A tryptophan, the only one in its chain, sits on a strand in the binding site of the target, a bacterial diadenosine tetraphosphate (Ap4A) hydrolase. The site also offers exposed backbone, hydrophobic helix residues, glutamates and lysines.

Target: MKKKECIFCLKKENEFVLENKLAAAFWDAHPVSKGHLLIITKEHKDNFFELDDAEVLAINSLLRAGKKMLLKKYQPAGFNIGINVGKTAGQTVMHCHIHLIPRYLGDVPDPRGGIRKMLPAAHK

Starting nanobody: QLQLVESGGGLVQAGGSMRLSCAASRNIDDYNFGWHRQAPGKQRELVAKINLFAALYADSVKGRFTISRDNTKNTVYLQMNSLKVEDTAVYYCAAVNIFTGEEYWGQGTQVTVSS

Predicted structure:
Amino acid sequence: MKKKECIFCLKKENEFVLENKLAAAFWDAHPVSKGHLLIITKEHKDNFFELDDAEVLAINSLLRAGKKMLLKKYQPAGFNIGINVGKTAGQTVMHCHIHLIPRYLGDVPDPRGGIRKMLPAAHK
Amino acid sequence: QLQLVESGGGLVQAGGSMRLSCAASRNIDDYNFGWHRQAPGKQRELVAKINLFAALYADSVKGRFTISRDNTKNTVYLQMNSLKVEDTAVYYCAAVNIFTGEEYWGQGTQVTVSS
Repeated sequence: MKKKECIFCLKKENEFVLENKLAAAFWDAHPVSKGHLLIITKEHKDNFFELDDAEVLAINSLLRAGKKMLLKKYQPAGFNIGINVGKTAGQTVMHCHIHLIPRYLGDVPDPRGGIRKMLPAAHK
Repeated sequence: QLQLVESGGGLVQAGGSMRLSCAASRNIDDYNFGWHRQAPGKQRELVAKINLFAALYADSVKGRFTISRDNTKNTVYLQMNSLKVEDTAVYYCAAVNIFTGEEYWGQGTQVTVSS
């Protein structure tokens, strides 16, 4: 089901870079790196834990397709894949979306830790 | 600035087959494609679409139509089998640039299915 006020439910087909039966991918409006994709379910589900198995498989297929496309176009050296679940974890749109973030050599001075840096150490 | 030219339409008897072609004026690696159709007095409807890895079909054509692409020939195809009179329409090829969102349309090719 789609919700009238959900900005991801309102995404038009011409904005989809990749899609399959249950999922679609489009460019993040506020990318943190070149080629930052969002992958959503076509049906409105609040977060990742609301998905059924078919939806999870559909998202995984687009993650793999997105990786191949981004490698061909931009030659990233790595990726971060992440999901914010709930407001406390930073989810601002309550429609399940997965970040596929390409990473490039030198894009930060020290990439060690990756996702762990979302909670910075007490003594930095 | 992408030009699309459809071909392969014409008259066919019900139960028959036909293949439509959509020739593009340049490399198609960065484009998603679709076939749409418009019957007289009806709104244009999506028939099939294809991205890098998947094809999607309208329920009315599933199992009968196959969309495919040959990037080396800059061409997209629609294989139509088990044709029905209700498949009669003008068929349009459409492309969307995956990086800019710009849409491009062909001129259409008539498909007429006689009983």

The structures are computed, as is every verdict on whether binding rises, falls or holds; nothing is measured. Numbering runs sequentially along each chain, not by an antibody scheme. Each variant mutates the working design, the best binder so far, and is compared with it.

## Variant 1: positions 96 and 101

In the binder's CDR3, V96 and G101 only graze target N14. What does V96→I/G101→R do?

Result: Predicted affinity increases, and both mutations are kept. I96 rests against target N14, while R101 hydrogen-bonds to that residue's backbone and touches target E15. The larger side chains probably close a gap, though their contributions cannot be separated here.

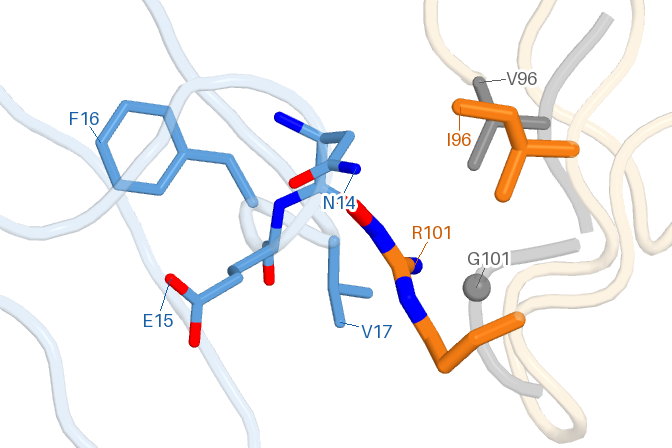
V96→I/G101→R beside target N14, E15, F16 and V17, with old side chains gray, new ones orange and target residues blue. The close-ups each come from a single predicted structure, whose polar contacts are dashed; the description keeps to bonds found in a majority of the models.

## Variant 2: position 30

D30 in CDR1 forms a salt bridge with target K73. How does the longer acid of D30→E fare?

Result: The modelled interface improves, and E30 joins the working design. It keeps the bridge and also lies against K73, perhaps through its extra reach. Binder D29 loses its bridge to target K72.

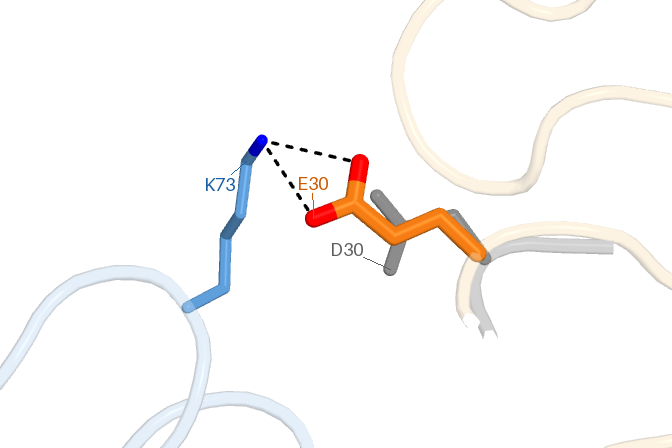
D30→E beside target K73.

## Variant 3: position 102

E102 in CDR3 has no lasting contact with the target. What follows the charge reversal E102→K?

Result: Predicted affinity is about the same, so E102 stays. Lysine finds no steady partner either.

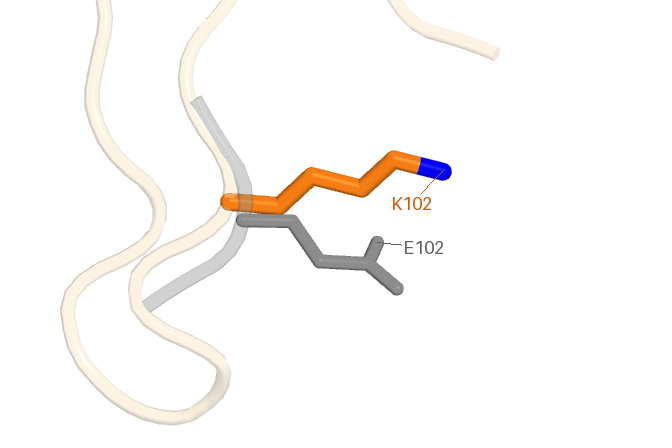
E102→K, with no target residue near enough to draw.

## Variant 4: position 101

Binder R101 hydrogen-bonds to the backbone of target N14 and now touches V17. What is the effect of R101→F?

Result: This is expected to be a far weaker binder, and R101 stays. The variant cannot be placed reliably on the target. Phenylalanine's side chain cannot donate a hydrogen bond, which may be the cause.

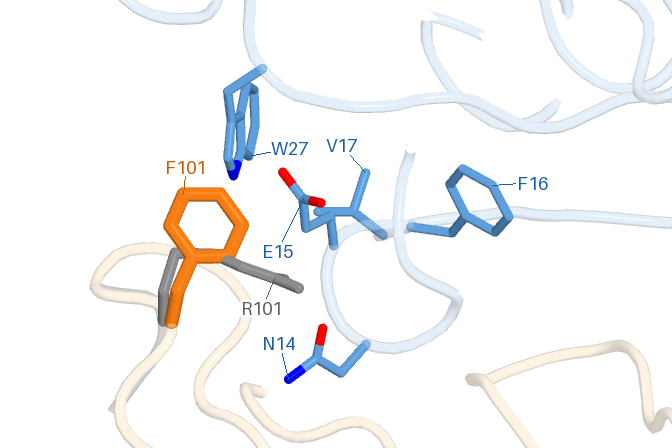
R101→F laid onto the working design's pose, near target N14, V17 and W27.

## Variant 5: positions 54 and 98

A54 in CDR2 brushes target E19, while I98 in CDR3 touches target V17 and makes a backbone hydrogen bond to W27. What comes of A54→S/I98→R?

Result: The pair is predicted to diminish binding greatly and is dropped. No dependable binding mode emerges. A charge beside hydrophobic surface is a plausible cause, but neither mutation is tested alone.

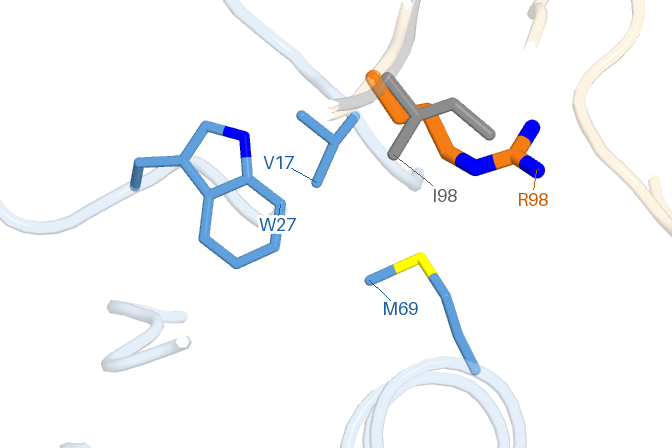
I98→R overlaid on the working design's pose, near target V17, W27 and M69.

## Variant 6: position 53

F53 in CDR2 lies against target L18, A65 and K68. What happens when F53→V shrinks it?

Result: The mutation is expected to help and is carried forward. V53 contacts target L18 and L62. Binder L52 gains target L18, and binder A54 replaces L56 against target N20. A smaller side chain may let the loop settle more snugly.

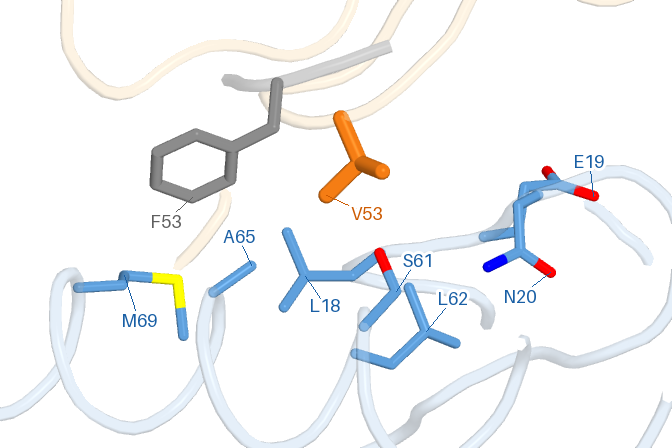
F53→V among target L18, N20, L62 and A65.

## Variant 7: position 99

F99 in CDR3 nestles among target W27, M69, K73 and Y74. How does the flexible side chain of F99→M compare?

Result: Predicted affinity decreases, so F99 stays. Methionine touches W27 and K73 but misses M69 and Y74, and contacts shift elsewhere. It probably fills this pocket less fully than a flat ring.

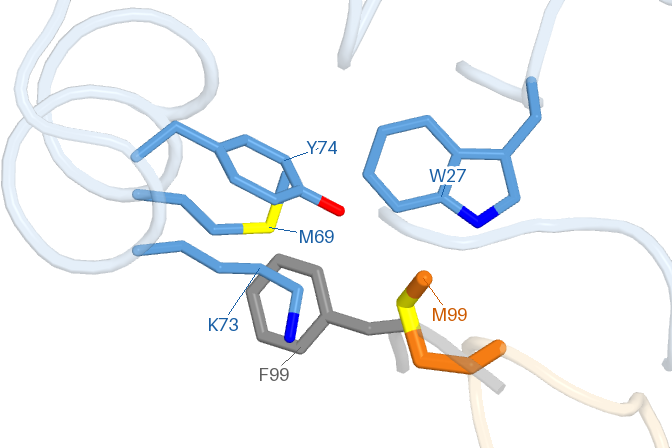
F99→M among target W27, M69, K73 and Y74.

## Variant 8: position 99

With binder F99 in that same pocket, what does the short, branched side chain of F99→V do?

Result: The modelled interface deteriorates, and the mutation is set aside. Valine reaches only target K73, suggesting that hydrophobicity without enough size falls short.

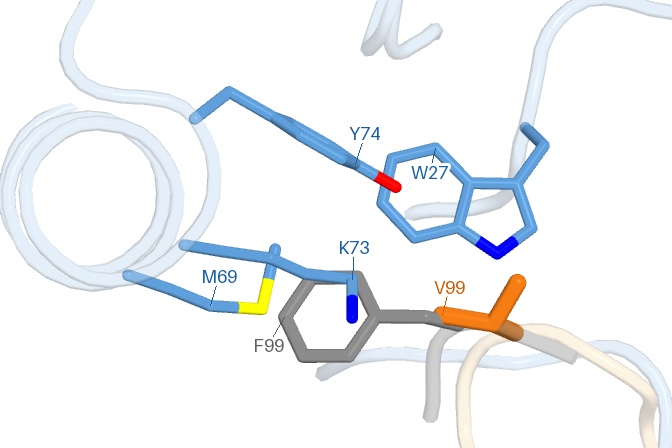
F99→V beside target W27, M69, K73 and Y74.

## Variant 9: position 101

Binder R101 now leans on target W27 while still bonding to the N14 backbone. How does R101→F behave with V53 in the binder?

Result: Predicted affinity again decreases sharply, and arginine is retained. No trustworthy placement is found, so a ring seems unable to replace the long hydrogen-bond donor in either background.

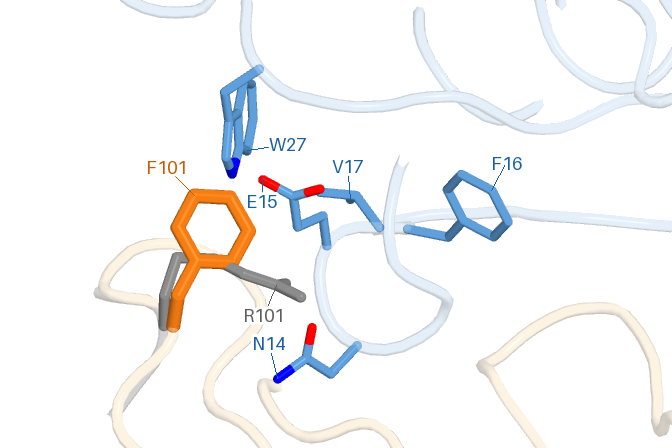
R101→F superimposed on the working design's pose, near target N14, E15 and W27.

## Variant 10: position 99

Binder F99 touches target K73 as well as W27, M69 and Y74. What if F99→E puts an acid there?

Result: The mutation is expected to hurt and is not kept. Glutamate forms a salt bridge with K73 and a hydrogen bond with Y74, but these apparently do not repay the lost hydrophobic packing.

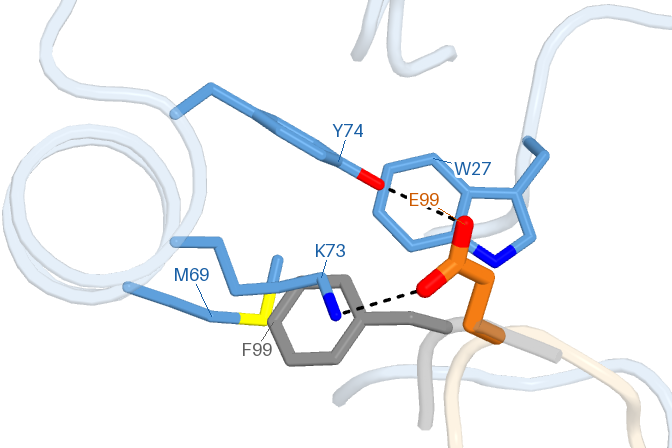
F99→E near target W27, M69, K73 and Y74.

## Variant 11: position 51

N51 in CDR2 touches target L18 and hydrogen-bonds to the backbone of E19. What does N51→D, similar in shape but charged, do?

Result: A much weaker binder is expected, so N51 remains. Aspartate keeps both contacts, although binder V53 loses target L62 and binder A54 loses target N20. Those changes hardly explain so large a drop; repulsion from target E19 or the cost of burying a charge might.

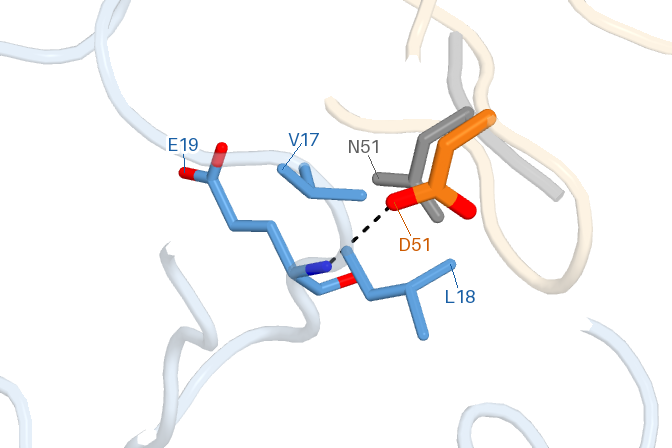
N51→D beside target V17, L18 and E19.

## Variant 12: position 52

L52 in CDR2 sits against target L18 and M69. What follows from shortening it with L52→V?

Result: Predicted binding holds roughly steady, and L52 stays. Valine only skims L18, while binder N51 gains packing against target E19, possibly compensating.

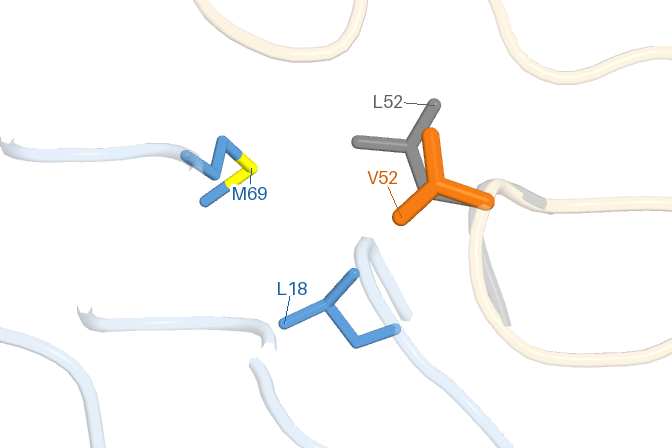
L52→V near target L18 and M69.

## Variant 13: positions 98 and 101

Binder I98 touches target M69 and makes a backbone hydrogen bond to W27; binder R101 engages target N14 and W27. How does I98→P/R101→G fare?

Result: The pair is expected to hurt severely and is discarded. The complex has no reliable geometry. Proline lacks a backbone NH and glycine a side chain, so either could undo a CDR3 anchor.

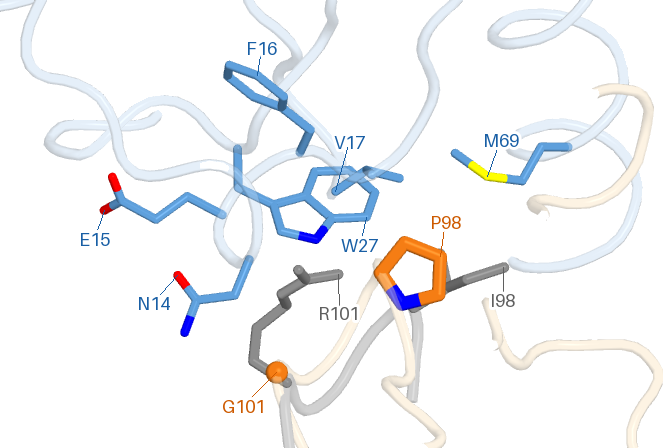
I98→P/R101→G laid onto the working design's pose, near target N14, V17, W27 and M69.

## Variant 14: position 53

Binder V53 contacts target L18 and L62. What does the extra carbon of V53→I bring?

Result: Little changes in predicted affinity, and V53 is retained. Isoleucine touches target A65 instead, and binder A54 loses target N20. Either branched aliphatic residue seems to fit.

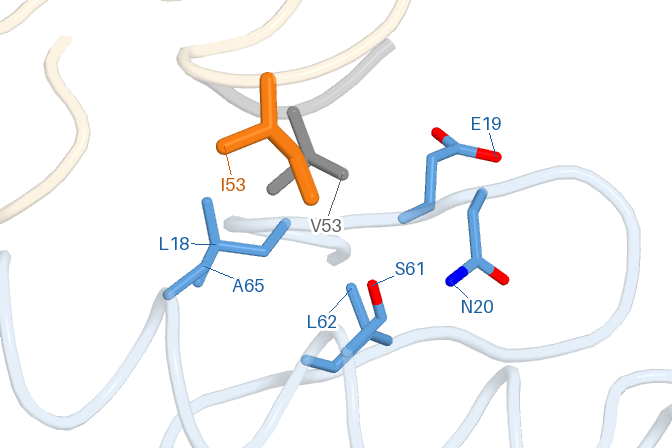
V53→I among target L18, N20, L62 and A65.

## Variant 15: position 103

E103 in CDR3 hydrogen-bonds to target N14. What happens with the nonpolar replacement E103→L?

Result: A comparable binder is expected, and E103 stays. Leucine makes no steady target contact, suggesting that the hydrogen bond adds little.

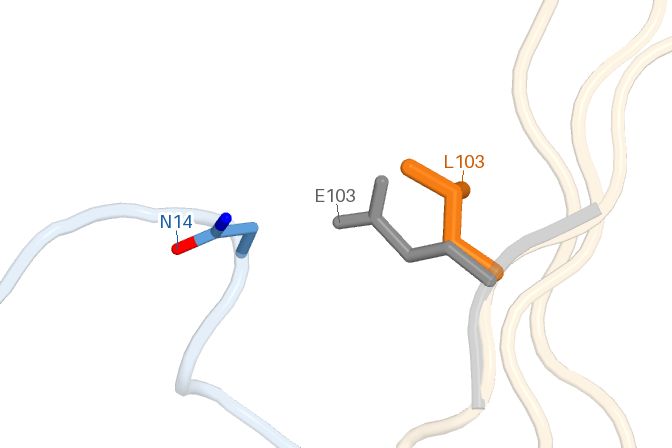
E103→L near target N14.

## Variant 16: position 99

The ring of binder F99 meets target W27, M69, K73 and Y74. How does a different ring, from F99→H, compare?

Result: Histidine is predicted to diminish binding and is not adopted. It keeps only W27 and K73, probably being too small and polar to cover the pocket.

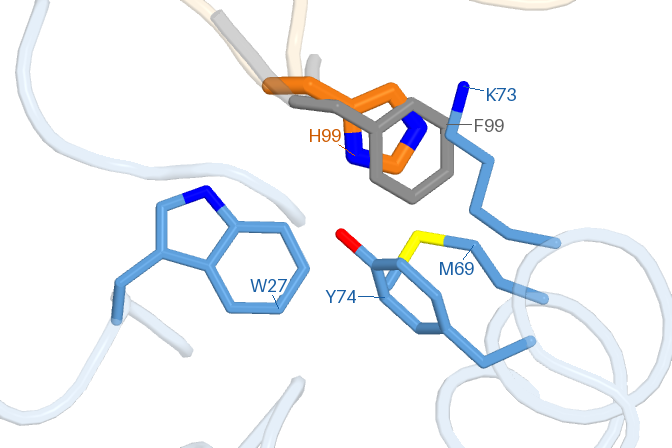
F99→H among target W27, M69, K73 and Y74.

## Variant 17: position 98

Binder I98 rests on target M69 and has a backbone hydrogen bond to W27. What does the bulkier I98→F do?

Result: The modelled interface is about as good as before, so I98 stays. Phenylalanine keeps both contacts and adds target V17, an extra contact that brings no evident gain.

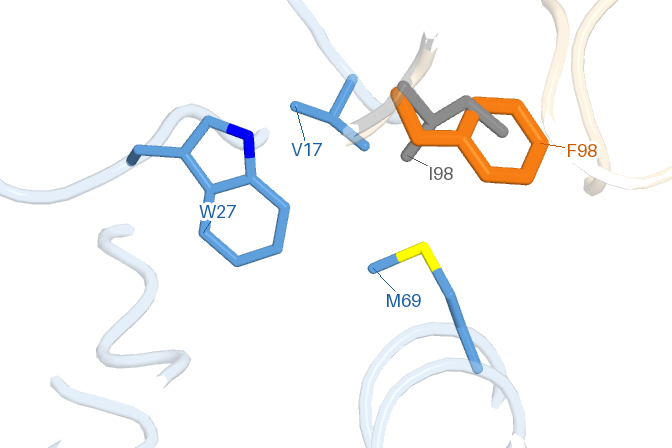
I98→F beside target V17, W27 and M69.

## What the predictions favor

The best design carries D30→E/F53→V/V96→I/G101→R. Its interface is confidently modelled, and it is expected to be a far stronger binder than the start.

Final sequence: QLQLVESGGGLVQAGGSMRLSCAASRNIDEYNFGWHRQAPGKQRELVAKINLVAALYADSVKGRFTISRDNTKNTVYLQMNSLKVEDTAVYYCAAINIFTREEYWGQGTQVTVSS

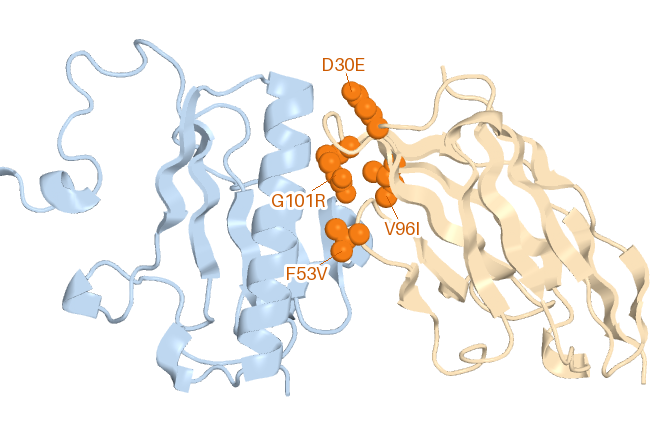
The whole final complex, with the target pale blue, the binder pale orange and the side chains that differ from the start as orange spheres.

In the binder's CDR3, the predictions favor phenylalanine at 99, filling the pocket of target W27, M69, K73 and Y74, and arginine at 101, reaching the backbone of target N14. Isoleucine at 96 accompanies that arginine, though it is never tested alone. Position 98 accepts isoleucine or phenylalanine, both preserving the backbone bond to target W27.

In CDR2, they favor neutral asparagine at 51 against the target's strand, and valine or isoleucine at 53. In CDR1, glutamate at 30 suits target K73 better than aspartate does. Binder positions 52, 102 and 103 each tolerate the one replacement tried.

The predictions argue against aspartate at binder position 51, phenylalanine at 53 or 101, and smaller or more polar residues at 99. Arginine and proline at 98 are also suspect, although each appears only alongside a second mutation.